The starting design was an antibody Fv, a pair of heavy-chain and light-chain variable domains, modelled against a largely helical face of a type II toxin-antitoxin system RelE/ParE family toxin from Phenylobacterium.

Target sequence: MTRSVRRSAAAEQDLTDIWVTIAKDRPLVADRVLTALLEAEDRLADHPQLGRLRPELPGQLRSWSVAPFVIFYRVLEDQILVIRVLHGARDLGDALPASDGE

Starting design: VH: QVQLVQSGAEVKKPGASVKVSCKAFGYTENQPFSHWVRQAPGQGLEWVGWISLDSGKTRYAQKFQGRVTMTRDTSISTAYMELSRLRSDDTAVYYCARIDTSLGFAFDSWGQGTMVTVSS VL: DIQMTQSPSSVSASVGDRVTIACQASQYYSNRVNWYQQRPGKAPQLLIYKVSNLHSGVPSRFSGSGSGTDFTLTINSLQPEDFATYYCQQMSVTSSTFGGGTKLEIK

Structure prediction before any mutation:
């Protein structure tokens, strides 16, 4: 019953961009932010229903905040699929268009 | 310039454990993770995982989950990788490597490698 | 998981030749594809980072290109020291995946 964490290519890039951007000036802060995001993903894999259901977004997305970031994920049979990790002020329409095929 | 120096070659029997060390000279804060990569004889490169040198947080490749443990001792600038329940197909050279985030997340520093041989 | 499919697995070439090595990612990834050279008995060495940027000290006969899921390493005018094995890599803060390698042999 324990789910693993899987990430889309965009989510992998999101985490990497978050870390690299902060680490230019504040590498210890970057490490703490990354650690908080990874720990949140692990918690969501253990308890997939913790994130808020987002029926207004395409797919069966849920969201979970790790301020100032929001994790968007989908619950699958044997894993969670992290779709994006975005700054909370970002326009979701641009970041979550019709999914991964495009 | 970071120089990574690894512990010497090891010969182990199946079922044993091995712990490889990687000491850094000239470490900088833009290299916050110690990565481990292995290469079986005549084979390609295979990522094992990383440890954050600041927080001690780890991520392991799924293949090694449950058998690998990475630790570090920041007072002597040394990272460790321990692999347990060794099998003959764990025979490989084990490298430590560091990323440089100014280069867009690439391994720009590698240890010399540690040969681990698992044989009956 | 991102997988990297590298081709060819080996290539024979002569000094002075131009060689192209291909790497294909299983999913779109924008700019964190790296290339490494490994000489026999040695650790890998970084050649190219972020698709097309030459690492310090790498000769200009090496170039990288690509976009989407398709990436290429090109070596113009091979030199004797270029006969080695080459690996592509896609990397993130959470994982790393290498291609299977391309052994470049002297013809």
């Amino acid at each position: 019953m324990t789910r693993s964490v899987r990430r889309s290519a965009a989510a992998e890039q999101d985490l990497t961009d978050i870390w690299v951007t902060i680490a230019k000036d504040r590498p210890l802060v970057a490490d703490r932010v990354l650690t908080a995001l990874l720990e949140a993903e692990d918690r969501l894999a253990d308890h997939p229903q913790l994130g808020r259901l987002r029926p207004e977004l395409p797919g069966q997305l849920r969201s979970w905040s790790v301020a100032p970031f929001v994790i968007f994920y989908r619950v699958l049979e044997d894993q969670i699929l992290v779709i994006r990790v975005l700054h909370g002020a970002r326009d979701l329409g641009d970041a979550l268009p019709a999914s991964d095929g495009e | 310039q970071v120089q990574l120096v690894q512990s010497g070659a090891e010969v182990k029997k199946p079922g044993a454990s091995v712990k490889v060390s990687c000491k850094a000279f000239g470490y900088t804060e833009n290299q916050p993770f110690s990565h481990w990569v292995r290469q079986a004889p005549g084979q390609g490169l295979e990522w094992v995982g990383w440890i954050s040198l600041d927080s001690g947080k780890t991520r392991y490749a799924q293949k090694f989950q449950g058998r690998v443990t990475m630790t570090r001792d920041t007072s002597i600038s040394t990272a460790y990788m321990e692999l347990s329940r060794l099998r003959s197909d764990d025979t490989a050279v084990y490298y430590c490597a560091r990323i440089d985030t100014s280069l867009g997340f690439a391994f720009d520093s590698w240890g010399q490698g540690t040969m681990v041989t698992v044989s009956s | 998981d991102i997988q990297m499919t590298q081709s060819p697995s080996s290539v024979s070439a002569s000094v002075g030749d131009r060689v192209t090595i291909a790497c294909q990612a299983s999913q779109y990834y924008s700019n964190r594809v790296n290339w490494y050279q490994q000489r026999p008995g040695k650790a890998p060495q970084l050649l190219i980072y972020k698709v097309s940027n030459l690492h310090s000290g790498v000769p200009s006969r090496f170039s990288g290109s690509g976009s989407g899921t398709d990436f290429t390493l090109t070596i113009n005018s091979l030199q004797p020291e270029d006969f080695a094995t080459y690996y592509c890599q896609q990397m993130s803060v959470t994982s790393s995946t290498f291609g299977g390698g391309t052994k470049l042999e002297i013809k």

Nothing was measured in a laboratory: the structures were computed, and each effect was judged from the predicted interface. Residues are numbered sequentially along each chain, not by an antibody convention.

Heavy-chain P32, F33, T101 and F105 gathered around the target's W19, joined by light-chain V93. Heavy-chain W50 lay against target L38, while heavy-chain K57 and R59 formed salt bridges with target D42. The light-chain loops made polar contacts with target R7, E12, Q13 and D17. Each mutant was built on the best design so far, called the baseline, and compared with it.

Light-chain S95L, in CDR-L3, was predicted to be helpful. The serine had only grazed target E12, and the leucine did the same, so the contacts did not explain the gain. The larger, nonpolar side chain may have helped to settle the loop. This mutant became the baseline.

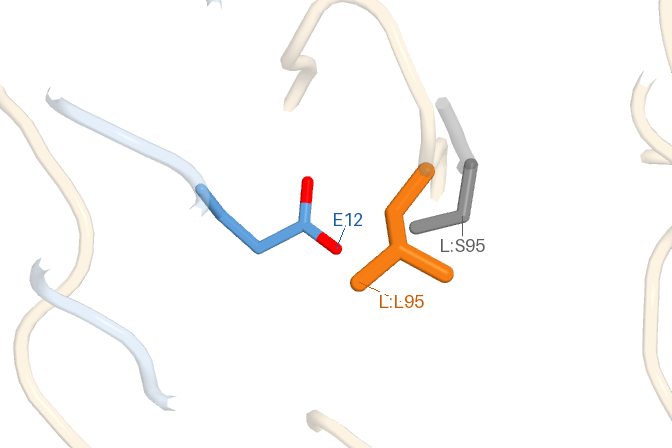
Light-chain S95L beside target E12, with the old side chain in gray, the new one in orange and the target in blue. These views use one predicted model apiece and draw its polar contacts as dashes; the text goes by what most predictions agree on, which may be fewer bonds.

Heavy-chain R59E + light-chain Y29R was predicted to impair binding and was dropped. In the baseline, heavy-chain R59 of CDR-H2 rested on target L38 and paired with D42, despite the like charge of target R7 nearby. Light-chain Y29 of CDR-L1 covered target A9 and E12. The mutant could not be placed reliably. An acid facing target D42 or the loss of the aromatic ring could each have been responsible.

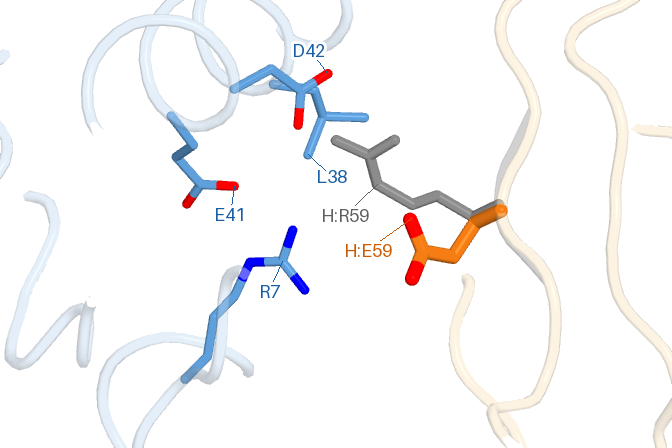
Heavy-chain R59E, laid onto the earlier pose, with target R7, L38, E41 and D42.

For heavy-chain W50Y + light-chain V93I, the predicted effect was harmful, and the baseline stood. The CDR-H2 tryptophan had leaned on target L38. The CDR-L3 valine had nestled among target L15, T16, W19 and L34, with a backbone hydrogen bond to T16. No dependable pose emerged for the mutant. Isoleucine may have crowded a snug site, or tyrosine may have offered too little nonpolar surface.

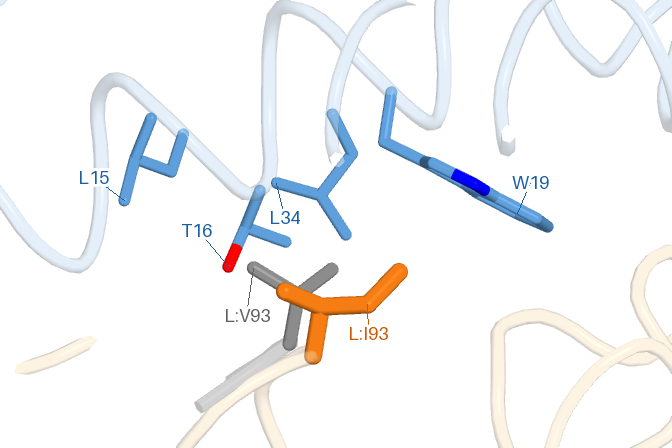
Light-chain V93I among target L15, T16, W19 and L34.

Heavy-chain K57D, a charge reversal in CDR-H2, was predicted to be harmful. The lysine had lain along target L38 and formed a salt bridge with D42. The mutant's placement was uncertain, but an aspartate here would probably be repelled by the target's acidic E39 and D42. Lysine was retained.

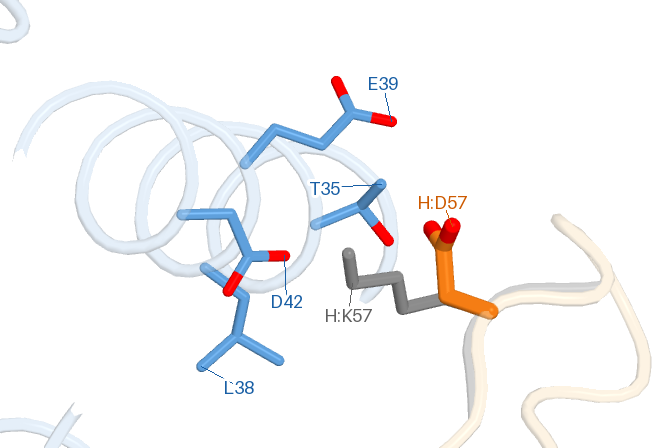
Heavy-chain K57D, laid onto the earlier pose, with target T35, L38, E39 and D42.

Heavy-chain F33W + R59Y was predicted to impair binding severely and was discarded. F33, in CDR-H1, had touched target W19 and L34, and R59 had supplied a positive charge beside target D42. With no trustworthy pose for the mutant, the cost of a bulkier ring at the first position could not be separated from that of a missing charge at the second.

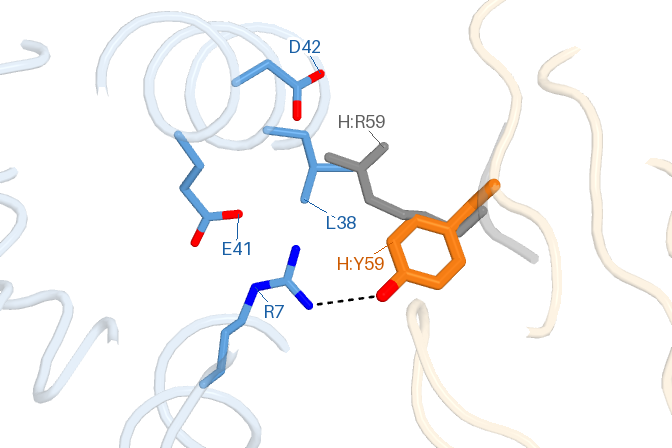
Heavy-chain R59Y with target R7, L38, E41 and D42.

Combining heavy-chain F33Y + T101E was predicted to be very harmful. The phenylalanine had met target W19 and L34, while the threonine, in CDR-H3, had met target W19 and A23. Both mutations added polarity against a nonpolar surface, where burying a hydroxyl or a carboxylate may have been costly. The new contacts could not be established, and neither mutation was kept.

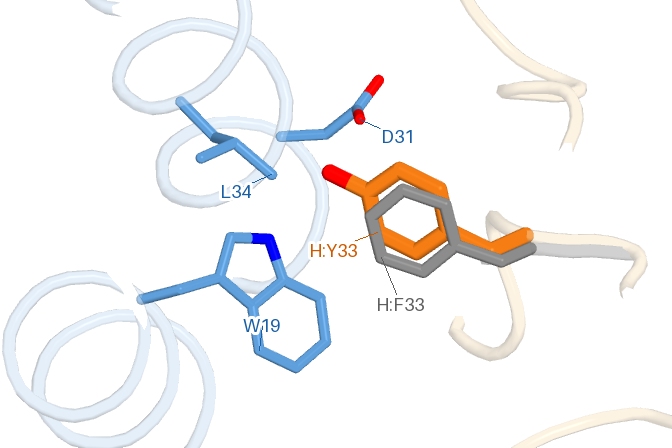
Heavy-chain F33Y, laid onto the earlier pose, with target W19, D31 and L34.

Heavy-chain F105L + light-chain S92T was predicted to improve binding greatly. In CDR-H3, leucine kept the phenylalanine's contacts with target W19 and V20 but gave up T16. In CDR-L3, threonine preserved the serine's hydrogen bond to target E12. Elsewhere, heavy-chain T101 reached target P27, and heavy-chain P32 left W19. The smaller leucine may have let the loops seat better, or the branched threonine may have steadied its hydrogen bond. Neither was tested alone, and both entered the baseline.

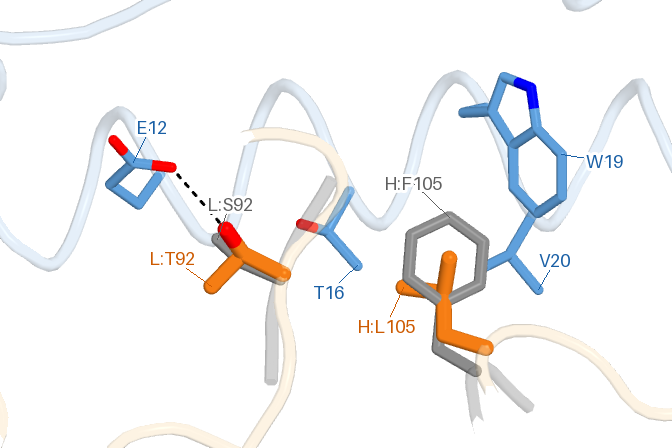
Heavy-chain F105L + light-chain S92T with target E12, T16, W19 and V20.

In CDR-H1, heavy-chain Q31E + F33R was predicted to be harmless, with no real gain. The glutamine had made no lasting contact, whereas the glutamate touched target W19 and approached the like charge of target D31. Arginine kept the phenylalanine's contact with target W19 but not those with D31 and L34. Heavy-chain P32 gained target L28, while heavy-chain T101 and L105 lost target P27 and V20, respectively. Gains and losses may have balanced, and the baseline was unchanged.

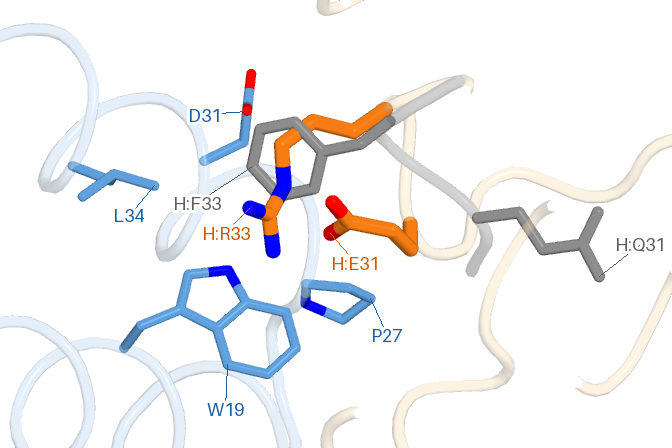
Heavy-chain Q31E + F33R with target W19, P27, D31 and L34.

Heavy-chain D108G left predicted binding about the same and was not adopted. Neither residue at this CDR-H3 position made steady contact with the target, which probably explained the tolerance. Heavy-chain I99 lost its contact with target W19 at no evident cost.

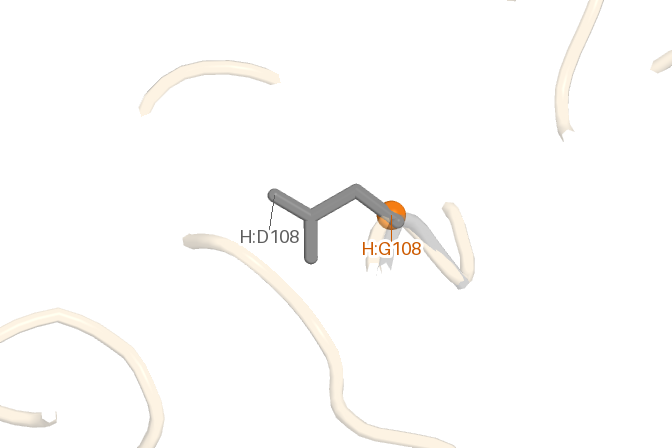
Heavy-chain D108G, with no target residue close enough to be drawn.

The heavy-chain pair K57R + L105Y was predicted to be strongly harmful and was set aside. The lysine had contacted target L38 and E39 and paired with D42, and the leucine had fitted against target W19 and V20. The mutant had no reliable pose. Because arginine preserved the charge, the larger, more polar tyrosine was a plausible cause, although the arginine's bulk could also have mattered.

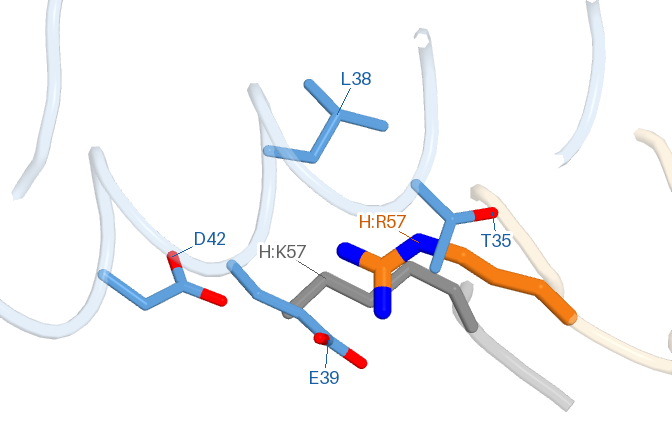
Heavy-chain K57R with target T35, L38, E39 and D42.

Heavy-chain E29M was predicted to be neutral. The CDR-H1 glutamate had merely brushed target P27 and L28, and methionine brushed only P27. Charge seemed to matter little at this edge of the interface, and the baseline stayed as it was.

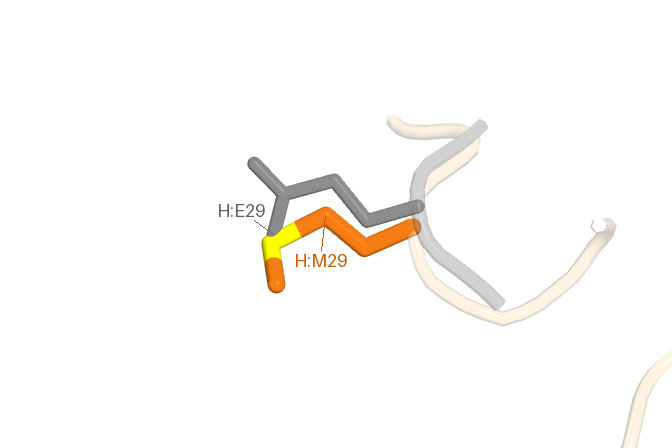
Heavy-chain E29M, with no target residue near enough to be shown.

With heavy-chain F33Y + K57L, binding was predicted to be greatly impaired. The pose shifted: tyrosine held none of the phenylalanine's contacts with target W19, D31 and L34, and leucine lay on target W19, away from the lysine's site at L38, E39 and D42. Heavy-chain W50 also lost target L38, and heavy-chain P32 lost target D31. The added hydroxyl, the new nonpolar side chain or both may have favored this rearrangement. The mutant was rejected.

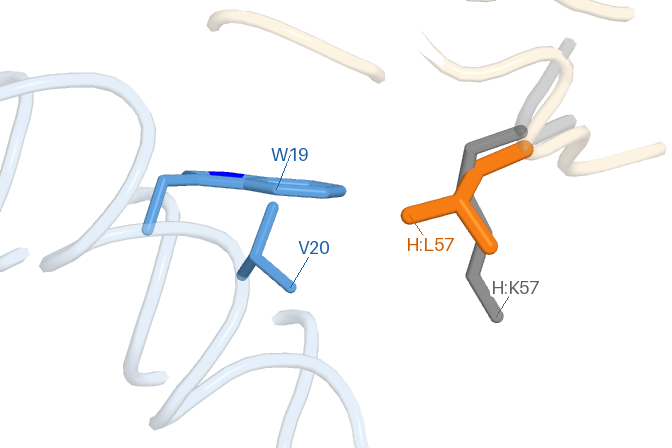
Heavy-chain K57L with target W19 and V20, the old binder laid onto the new pose.

Heavy-chain W50Y + S55N, both in CDR-H2, was predicted to be very harmful and was not kept. Tyrosine only skimmed target L34 and L38, where tryptophan had packed, while asparagine retained the serine's hydrogen bond to target T35 without its packing. Heavy-chain K57 switched its salt bridge from target D42 to E39, heavy-chain P32 lost target D31, and light-chain T94 gained target L38. Poorer coverage of the two leucines would fit both mutants containing W50Y, though neither isolated it.

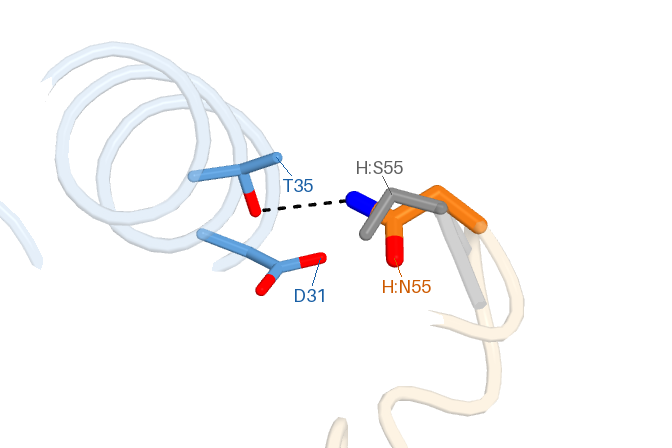
Heavy-chain S55N with target D31 and T35.

Heavy-chain F33R + light-chain L95P was predicted to impair binding sharply, so the baseline held. The phenylalanine had contacted target W19, D31 and L34, and the leucine by now rested on target E12. The mutant's position was unresolved. Since F33R had been tolerated alongside heavy-chain Q31E, proline may have distorted CDR-L3, but the arginine might instead have depended on that earlier partner.

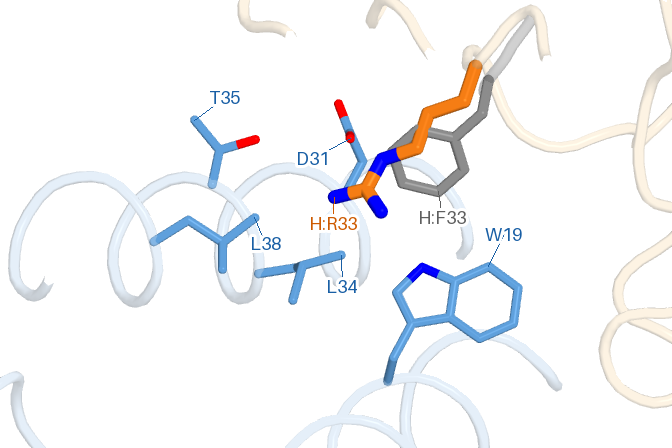
Heavy-chain F33R, laid onto the earlier pose, with target W19, D31, L34, T35 and L38.

Heavy-chain P32I + light-chain R32Y was predicted to improve binding. In CDR-H1, isoleucine kept the proline's contact with target D31 and added L28. In CDR-L1, tyrosine covered target T16 and V20 as arginine had, but without the salt bridge to D17. Light-chain Q27 and Y28 also gained contacts with target A9 and Q13, respectively. Broader packing apparently outweighed the lost charge pair, and the two mutations were carried forward together.

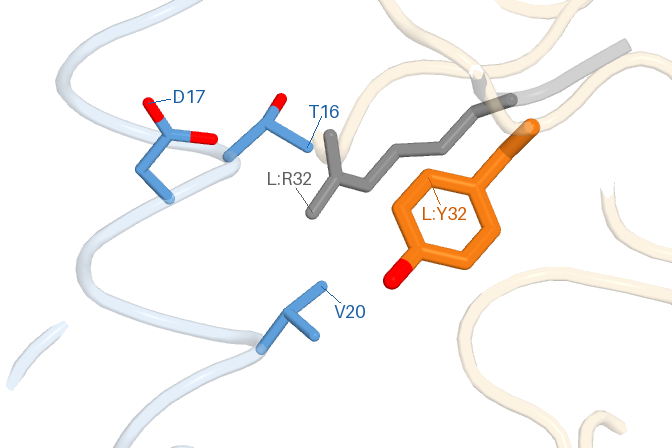
Light-chain R32Y with target T16, D17 and V20.

The effect of heavy-chain W50F + light-chain T92D was predicted to be severely harmful. Phenylalanine failed to hold target L34 and L38 as tryptophan had. Aspartate touched target T16, but replaced the hydrogen bond to E12 with a close approach of two negative charges. Light-chain Q27 and L95 lost target A9 and E12, respectively. Lost packing and repulsion could both have contributed, and the pair was discarded.

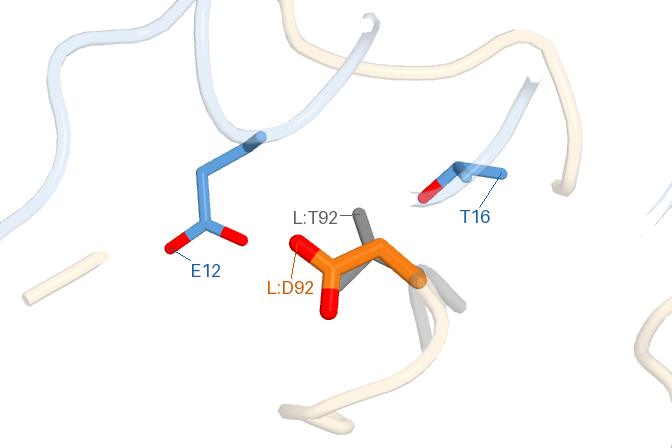
Light-chain T92D with target E12 and T16.

Heavy-chain E29F was predicted to be harmless but no better. The glutamate lay against target L28 in this baseline, and the ring reached both P27 and L28, while heavy-chain W50 lost target L34. As with methionine, a nonpolar side chain at this rim seemed to offer no net benefit, and glutamate remained.

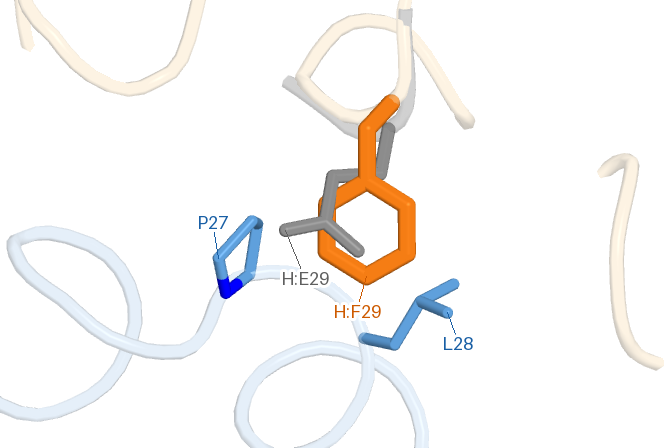
Heavy-chain E29F with target P27 and L28.

Heavy-chain K57A made no appreciable difference to predicted binding and was not adopted. Alanine kept the contact with target T35 but lost L38 and the salt bridge to D42, while light-chain Y28 gained a backbone hydrogen bond to target Q13. The lysine's bridge thus appeared dispensable, perhaps because heavy-chain R59 also paired with D42. This suggested that K57D had suffered more from adding an acid than from removing a base.

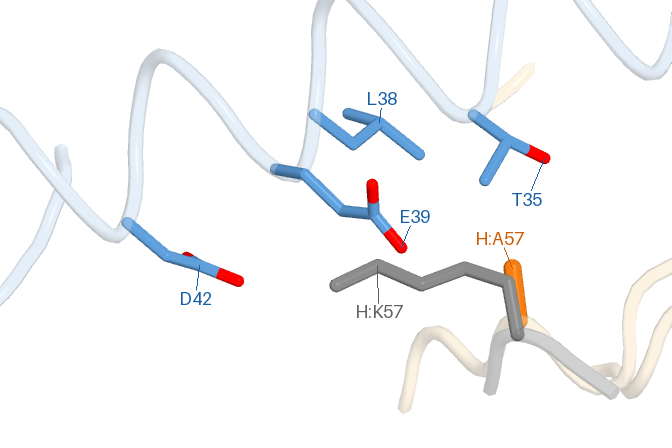
Heavy-chain K57A with target T35, L38, E39 and D42.

The best design overall carried heavy-chain P32I + F105L and light-chain R32Y + S92T + S95L. Its interface was modelled with confidence, and it was predicted to bind far better than the starting design.

Final design: VH: QVQLVQSGAEVKKPGASVKVSCKAFGYTENQIFSHWVRQAPGQGLEWVGWISLDSGKTRYAQKFQGRVTMTRDTSISTAYMELSRLRSDDTAVYYCARIDTSLGLAFDSWGQGTMVTVSS VL: DIQMTQSPSSVSASVGDRVTIACQASQYYSNYVNWYQQRPGKAPQLLIYKVSNLHSGVPSRFSGSGSGTDFTLTINSLQPEDFATYYCQQMTVTLSTFGGGTKLEIK

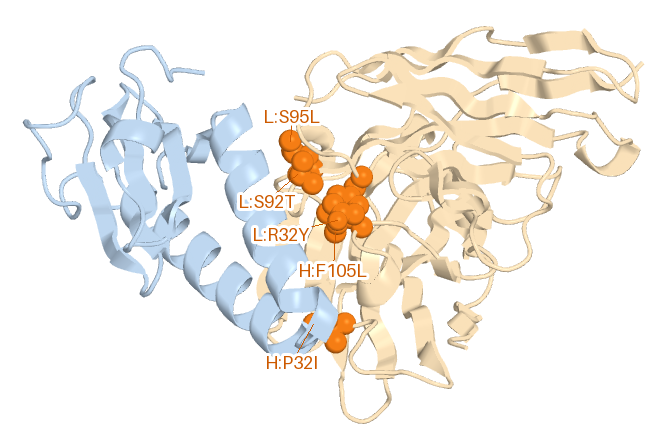
The whole final complex, with the target in pale blue, the binder in pale orange and the side chains that differ from the start as orange spheres.

Against this target, the predictions favored closely fitted nonpolar side chains around W19 and the nearby V20, L34 and L38. Heavy-chain F33, W50, I99, T101 and L105 and light-chain V93 covered this surface. The best combination had leucine at heavy-chain 105 and kept the full tryptophan ring at heavy-chain 50, with heavy-chain I32 and light-chain Y32 extending the packing. Leucine at light-chain 95 was the only gain shown by a single mutation.

Around that center, the favored design offered hydrogen bonds from light-chain T92 and T94 to target E12 and from heavy-chain S52 and S55 to target D31 and T35, along with the positive charge of heavy-chain R59 beside target D42. Heavy-chain 29 and 108 tolerated the changes tried, and heavy-chain 57 accepted alanine. The predictions argued against acids facing target D42 or E12, smaller rings at heavy-chain 50, larger or more polar rings at heavy-chain 33, tyrosine at heavy-chain 105 and proline at light-chain 95. Apart from the acid at heavy-chain 57, these cautions rested on paired mutations and were correspondingly less certain.